Q: What is the target, and where does the binder sit?

A: It is a winged helix-turn-helix transcriptional regulator from Bacillota, possibly just one domain. An antibody Fv sits against a largely helical surface and the neighboring strands. All structures and binding verdicts here come from computation, not experiment.

Q: Here is the target sequence: MYDFYSIIAYATRMVQIGKICVNKGLKEIGLTSSESDVLMFLYANGDDIRQDHIAAGVEVSKAAISRTINSLERKGYIVREQRDEDRRAWYVRLSHKAWVHKEFIQKQYADLVEAACRGIDEHKVGEIVDIFKTVVDNMEEYRVAQGT

And here is the starting Fv: VH: DVQLQESGPSLVKPSQTLSLTCSVTGDSFRGEAWSWIRKFPGNRLEYMGFVLSKEFTYYNPSLKSRISITRDTSKNQYYLDLNSVTTEDTATYYCANHDLEYWGQGTLVTVSA VL: DIVLTQSPATLSVTPGNSVSLSCRASQSVRNDLHWYQQKSHESPRLLIKYASQLMSGIPSRFSGSGSGTDFTLSINSVETEDFGMYFCQQDYKIRVTFGGGTKLEIK

Folding the sequences together gives this model.
Amino acid sequence: MYDFYSIIAYATRMVQIGKICVNKGLKEIGLTSSESDVLMFLYANGDDIRQDHIAAGVEVSKAAISRTINSLERKGYIVREQRDEDRRAWYVRLSHKAWVHKEFIQKQYADLVEAACRGIDEHKVGEIVDIFKTVVDNMEEYRVAQGT
Amino acid sequence: DVQLQESGPSLVKPSQTLSLTCSVTGDSFRGEAWSWIRKFPGNRLEYMGFVLSKEFTYYNPSLKSRISITRDTSKNQYYLDLNSVTTEDTATYYCANHDLEYWGQGTLVTVSA
Amino acid sequence: DIVLTQSPATLSVTPGNSVSLSCRASQSVRNDLHWYQQKSHESPRLLIKYASQLMSGIPSRFSGSGSGTDFTLSINSVETEDFGMYFCQQDYKIRVTFGGGTKLEIK
Repeated sequence: MYDFYSIIAYATRMVQIGKICVNKGLKEIGLTSSESDVLMFLYANGDDIRQDHIAAGVEVSKAAISRTINSLERKGYIVREQRDEDRRAWYVRLSHKAWVHKEFIQKQYADLVEAACRGIDEHKVGEIVDIFKTVVDNMEEYRVAQGT
Repeated sequence: DVQLQESGPSLVKPSQTLSLTCSVTGDSFRGEAWSWIRKFPGNRLEYMGFVLSKEFTYYNPSLKSRISITRDTSKNQYYLDLNSVTTEDTATYYCANHDLEYWGQGTLVTVSA
Repeated sequence: DIVLTQSPATLSVTPGNSVSLSCRASQSVRNDLHWYQQKSHESPRLLIKYASQLMSGIPSRFSGSGSGTDFTLSINSVETEDFGMYFCQQDYKIRVTFGGGTKLEIK
């Protein structure tokens, strides 16, 4: 029997604590966690991609991503363009400022992960990641079958 | 809205350390990376590096272990140290914000015996 | 490093005429190419950002064009205050480099 309340409670708490910790570090350079999540997605997956692809990748609405991308552009972290072959889509790439701040931003997440995993064997951490990937895949399949 | 001003010696002997201070006034010192640039005789510009924080600096590879850029947020100042200078380091030194939009007035440093 | 080659090295012009200054990059910098003016005894002044974005307070006679490796700064009807050095600068990704400059002087 699955302890579903514990699964949801700990997942929710981990996200909440993570945002608090990362926001504290990012305050030094005036970024929000929503903004840095977008940058971290681009660092990990490559830039020069469609804005709606970023929205899907960070699992936020089109309205939320538009506001965050506008803020990042205003702060000088991204460069945005439309292309002739796809005039309804915006393409986003990292600016020089984003590349320069990359290591600082990544360190905020890396330090949190290192602290969170203290005392846990690296192999077990790898197993946890695989388990979460399987859980997310199963939940996504369930969502699609519901028609949502 | 940001003002920068370089200060330090105008003459340095070969093999010594060139040390400069940039004083920043205006808004946002804390959230910005701060740069040093130099202009050689003959109008060649060279980007030297930046400091964001104690742990996060960038240095032009041509300057490698000779350069150190540090900051003191409590004084709204950041610093350039260039070790083991030669006459080839004679240049006008500029401080600037990261985007190179706001520049100091520049200070000429001559390296001469 | 990305090398920026500016040409011509010196450009002599009579006030009222128009000029174009060239900057060529050794590899693509997308549109991360910026133009500066530096007059004698002054600090560099940012004119154009991202190849073509005119900075606030810069006269509309200045314009920029190009992308990738070939960039142009144009000055329509040069005025006496425009004489001085012009530099291109790229910051594609992390590395920052400057061109060798073009001296704009009175003919």

How are residues named?

A: H: and L: mark the antibody's heavy and light chains, each numbered sequentially. Residues without a prefix belong to the target, so H96 is a target histidine. The baseline is the best design so far.

Q: L:K93 in CDR-L3 packs against W99 and makes a backbone hydrogen bond to H96. Is L:K93G a predicted gain or loss for binding?

A: Neither, so the baseline stays. Glycine keeps the hydrogen bond but gives up W99, and H:H98 stops packing against H96. The contacts do not explain why this costs so little.

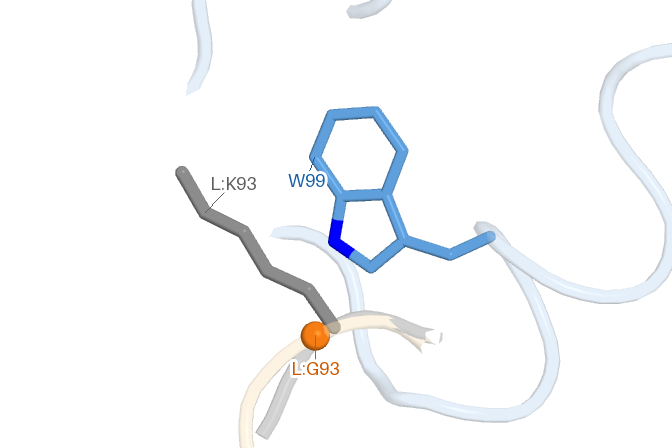
L:K93G beside W99, with the old side chain in gray, the new residue in orange and the target in blue. Throughout, dashed lines are the polar contacts of just the one model drawn; some don't hold up in repeat predictions, and the text doesn't count them.

Q: L:N31 in CDR-L1 hydrogen-bonds to R93. Does L:N31S make a better or worse predicted binder?

A: A better one, and it becomes the baseline. Serine bonds to both E81 and R93. Its short hydroxyl side chain can donate and accept hydrogen bonds, which probably suits this oppositely charged pair.

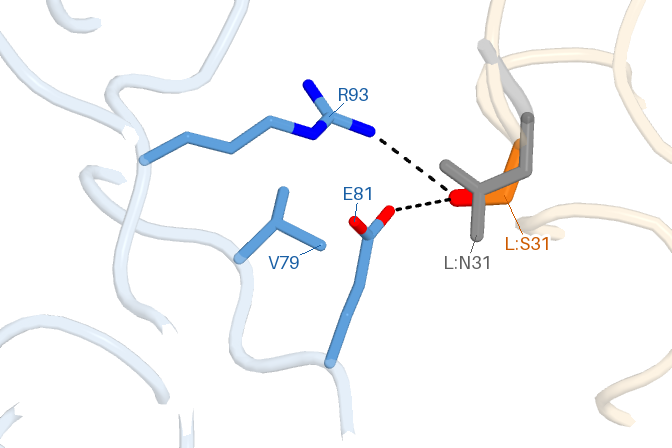
L:N31S with V79, E81 and R93.

Q: H:F56 in CDR-H2 lies against E103, F104 and K107, while L:D91 in CDR-L3 touches H96. Is binding modelled as tighter or looser after H:F56I with L:D91E?

A: Far looser, and both are dropped. No reliable bound arrangement emerges. Losing the broad aromatic ring could be responsible, as could lengthening the acid, but the two cannot be separated.

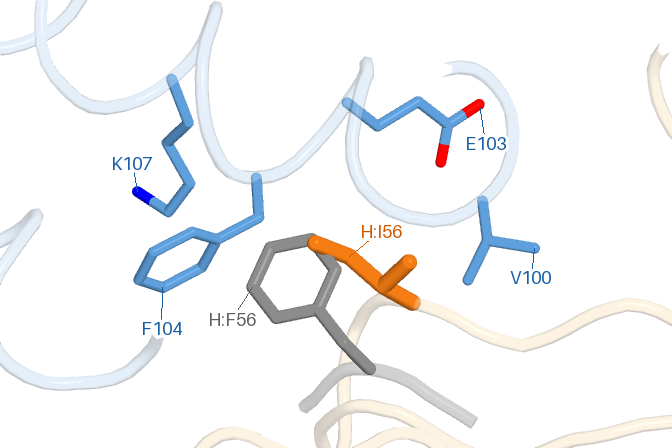
H:F56I with V100, E103, F104 and K107.

Q: With L:S31 in place, L:K93 still touches W99 and bonds to H96. Is L:K93G a computed gain or loss on this baseline?

A: A loss, so lysine stays. Again the backbone bond survives and the W99 contact goes. Lysine's long carbon chain probably helps by covering the indole ring, though the earlier tie suggests that its value depends on the background.

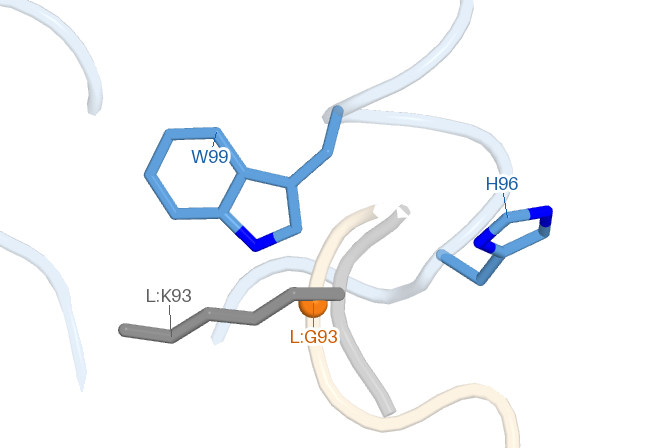
L:K93G with H96 and W99.

Q: L:S31 bonds to E81 and R93. Should we expect a better or worse binder from L:S31Y?

A: A worse one in the prediction, so serine stays. Tyrosine only grazes both residues, presumably because its hydroxyl sits too far out. New contacts elsewhere, including a salt bridge from H:E32 to K97, do not compensate.

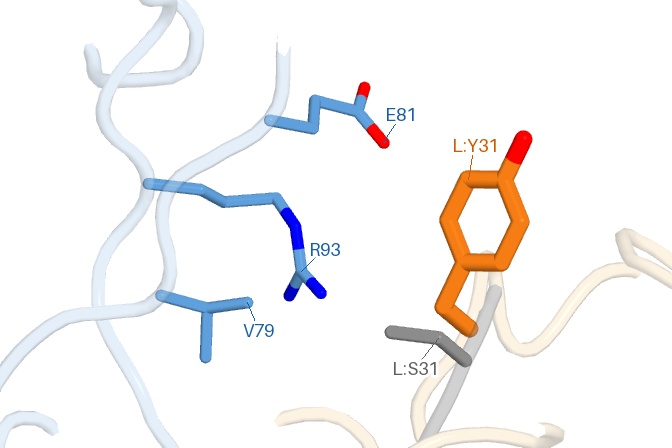
L:S31Y with V79, E81 and R93.

Q: H:S53 in CDR-H2 has no consistent target contact, and H:H98 in CDR-H3 rests against K97. Tighter or looser predicted binding after H:S53I with H:H98D?

A: Tighter, and both enter the baseline. Isoleucine packs against E28 and I29, aspartate only brushes H96 and K97, and H:G31 gains a backbone hydrogen bond to H101. The added hydrophobic contact is a plausible reason, but neither mutation can take the credit alone.

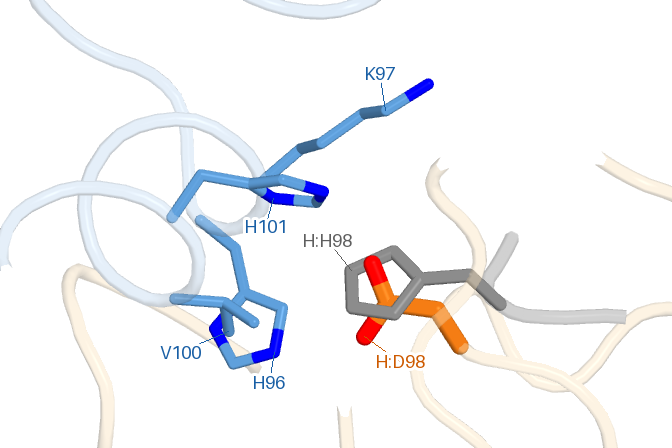
H:H98D with H96, K97, V100 and H101.

Q: H:L52 in CDR-H2 packs against H101, and H:D98 lightly touches H96 and K97. Would H:L52Y with H:D98W be a predicted gain or loss?

A: A loss, and the baseline holds. Tyrosine reaches I29, H101 and F104 and hydrogen-bonds to H101, while tryptophan packs against H96 and K97. The bond from H:G31 to H101 disappears. Two bulky rings may shift the fit, so more contact need not mean a better design.

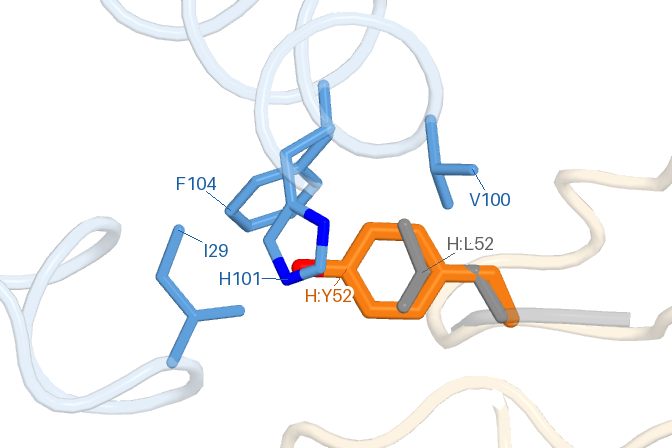
H:L52Y with I29, V100, H101 and F104.

Q: L:I94 in CDR-L3 sits against W99 and V100. Is the modelled binder better or worse with L:I94L?

A: Neither; it stays comparable, and isoleucine is kept. Leucine touches the same two residues, as fits a side chain of equal size and similar hydrophobicity.

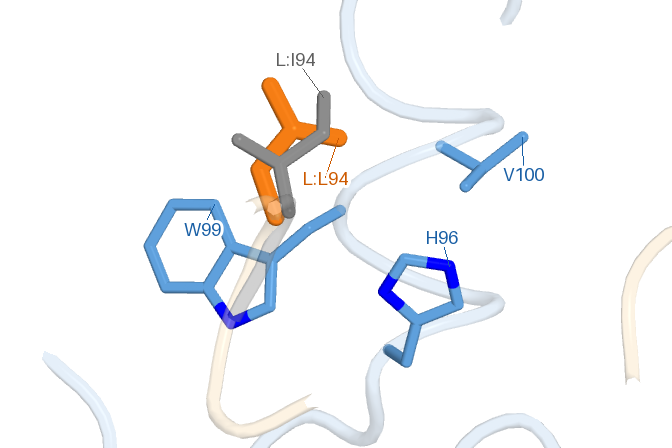
L:I94L with H96, W99 and V100.

Q: H:L52 touches H101, and L:Y50 in CDR-L2 covers V79. Tighter or looser computed binding after H:L52K with L:Y50N?

A: Much looser, and neither is kept. Lysine still meets H101 but brings a positive charge near K97, and asparagine loses V79. L:I94 gains a backbone bond to H96, but H:G31 loses its bond to H101, and H:F56 leaves E103 and K107. Repulsion and lost packing may both contribute.

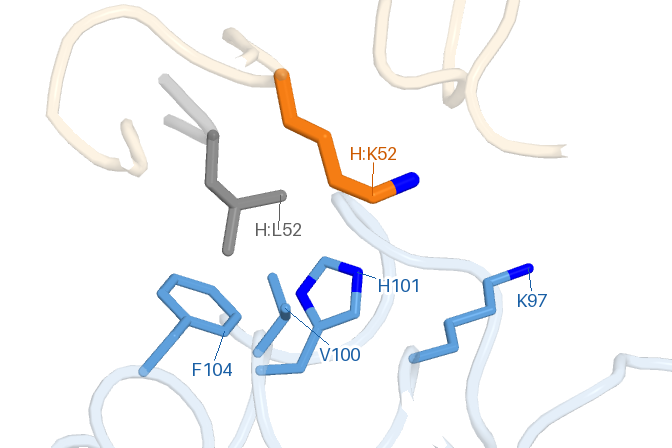
H:L52K with K97, V100, H101 and F104.

Q: Back at L:K93, with its W99 packing and H96 bond, is L:K93N a predicted gain or loss?

A: A loss, so lysine remains. Asparagine preserves the backbone bond but, like glycine, misses W99. It is probably too short and polar to lie along the ring.

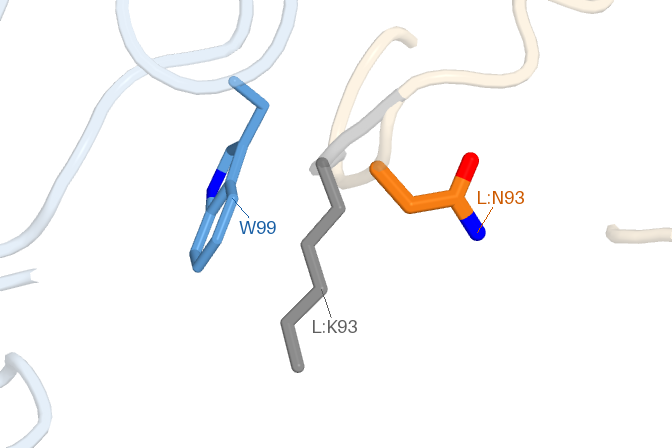
L:K93N beside W99.

Q: H:F50 in CDR-H2 packs against V100. Does H:F50V give a better or worse predicted binder?

A: A better one, and it is the new baseline. Valine hardly touches V100, but H:L52 now packs there, and L:I94 gains a backbone bond to H96. Removing the ring may let these neighbors settle closer. That apparently outweighs losing the H:G31 bond to H101 and bringing L:D32 near the like-charged E81.

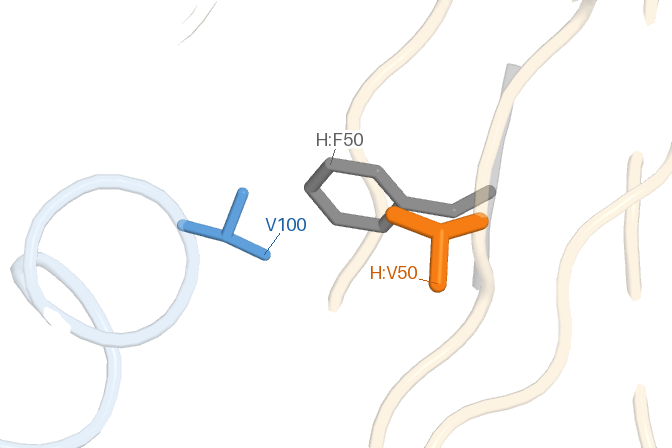
H:F50V beside V100.

Q: H:G31 in CDR-H1 now shares a backbone-to-backbone hydrogen bond with E28. Tighter or looser in the model after H:G31K?

A: Neither, really, and glycine stays. Lysine loses that bond and merely skims K27, E28 and I29, which suggests the bond is dispensable.

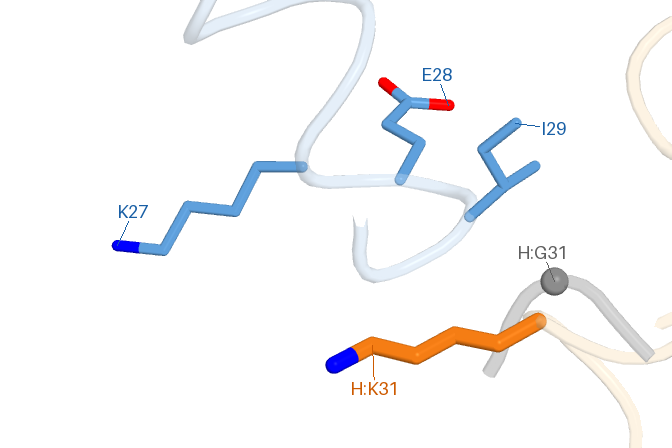
H:G31K with K27, E28 and I29.

Q: Next door, H:R30 makes only glancing contact with E28. Is H:R30E a computed gain or loss?

A: Neither, so arginine stays. Glutamate finds no lasting contact, while H:F29 begins to pack against I29. The position is probably too peripheral for a charge reversal to matter.

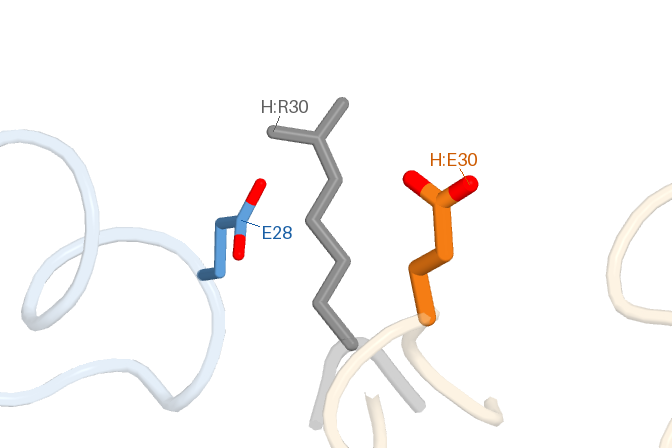
H:R30E beside E28.

Q: L:I94 now has a backbone bond to H96 as well as packing against W99 and V100. Better or worse predicted binder with L:I94V?

A: Comparable, and the baseline is unchanged. Valine gives up V100 and the bond but retains W99, which may be the contact that counts here.

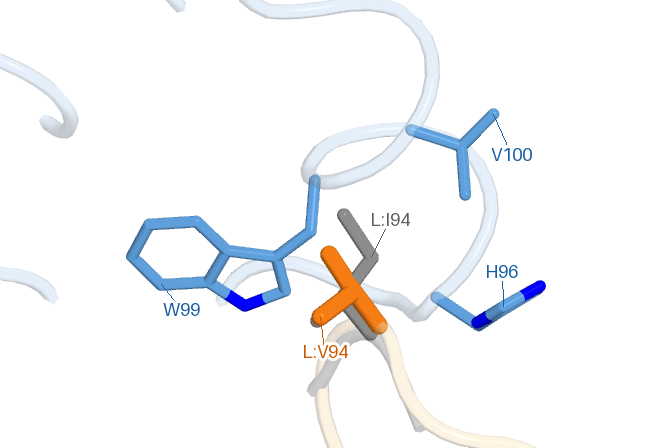
L:I94V with H96, W99 and V100.

Q: L:K93 still bonds to H96 and lies along W99. Tighter or looser predicted binding after L:K93V?

A: Far looser, so it is discarded. Valine loses both interactions and only grazes H96. L:V96 picks up contact with H96, and L:R30 comes near the like-charged R83. Branching next to the backbone may distort the loop, which would explain why valine loses a bond that glycine and asparagine keep.

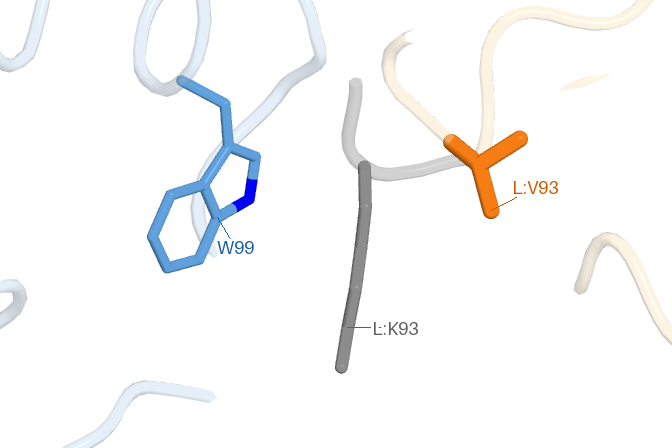
L:K93V beside W99.

Q: L:Y92 in CDR-L3 just brushes R93. Would L:Y92E be a modelled gain or loss?

A: A loss, and tyrosine stays. Glutamate forms no stable target contact. L:R30 trades its salt bridges with D48 and E81 for one with D47, and L:D32 moves away from E81. Tyrosine may help indirectly by positioning CDR-L1, or the new acid may disturb that loop's charge network.

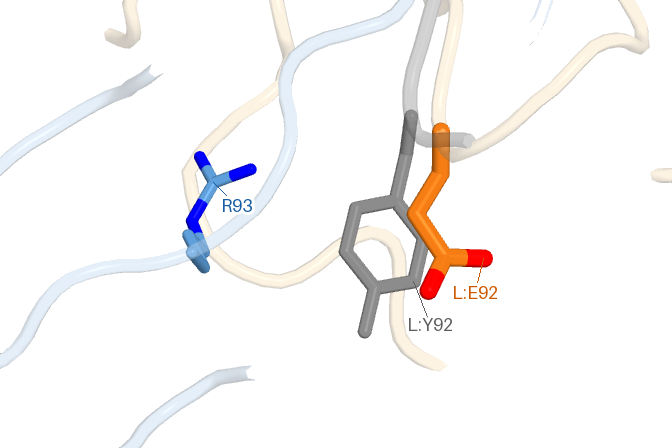
L:Y92E beside R93.

Q: L:I94 touches W99 and V100 and bonds to H96. Does L:I94K make a better or worse predicted binder?

A: Neither, and isoleucine is retained. Lysine loses V100 but keeps the backbone bond and W99. Every residue tried here reaches W99, which probably explains the tolerance.

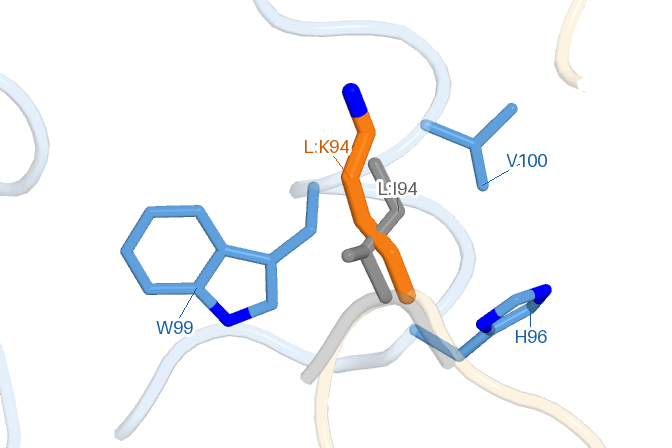
L:I94K with H96, W99 and V100.

Q: Which design comes out best overall?

A: The one carrying H:F50V, H:S53I, H:H98D and L:N31S. It has a confidently modelled interface and is predicted to bind far better than the start.

Its sequence is: VH: DVQLQESGPSLVKPSQTLSLTCSVTGDSFRGEAWSWIRKFPGNRLEYMGVVLIKEFTYYNPSLKSRISITRDTSKNQYYLDLNSVTTEDTATYYCANDDLEYWGQGTLVTVSA VL: DIVLTQSPATLSVTPGNSVSLSCRASQSVRSDLHWYQQKSHESPRLLIKYASQLMSGIPSRFSGSGSGTDFTLSINSVETEDFGMYFCQQDYKIRVTFGGGTKLEIK

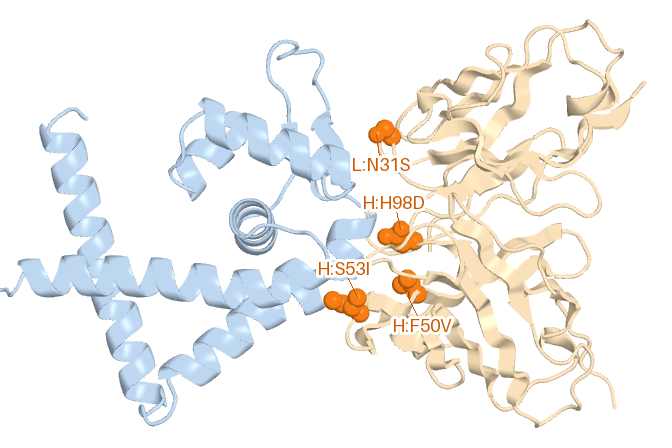
The whole final complex, with the target in pale blue, the binder in pale orange and side chains that differ from the start as orange spheres.

Q: What does this target want from a binder?

A: On the helices, the predictions favor well-fitted nonpolar contact: H:L52 on V100 and H101, H:I53 on E28, I29 and F104, and aromatic H:F56 on E103, F104 and K107. H:K54 adds a salt bridge to E28, and H:50 does better with valine than phenylalanine. Around H96 and W99, they favor backbone hydrogen bonds from CDR-L3 and a long side chain at L:93, while L:94 accepts several residues that reach W99.

On the strands, they favor complementary polar groups: L:R30 with D48 and E81, L:D32 with R93, and a small hydroxyl at L:31 bridging E81 and R93. L:Y50 covers V79 nearby.

They disfavor bulk at L:31, short or branched residues at L:93, and an acid at L:92. The paired mutants also suggest avoiding large rings at H:52 and H:98, positive charge near K97, and removal of the aromatics at H:56 and L:50, though none of those effects is isolated.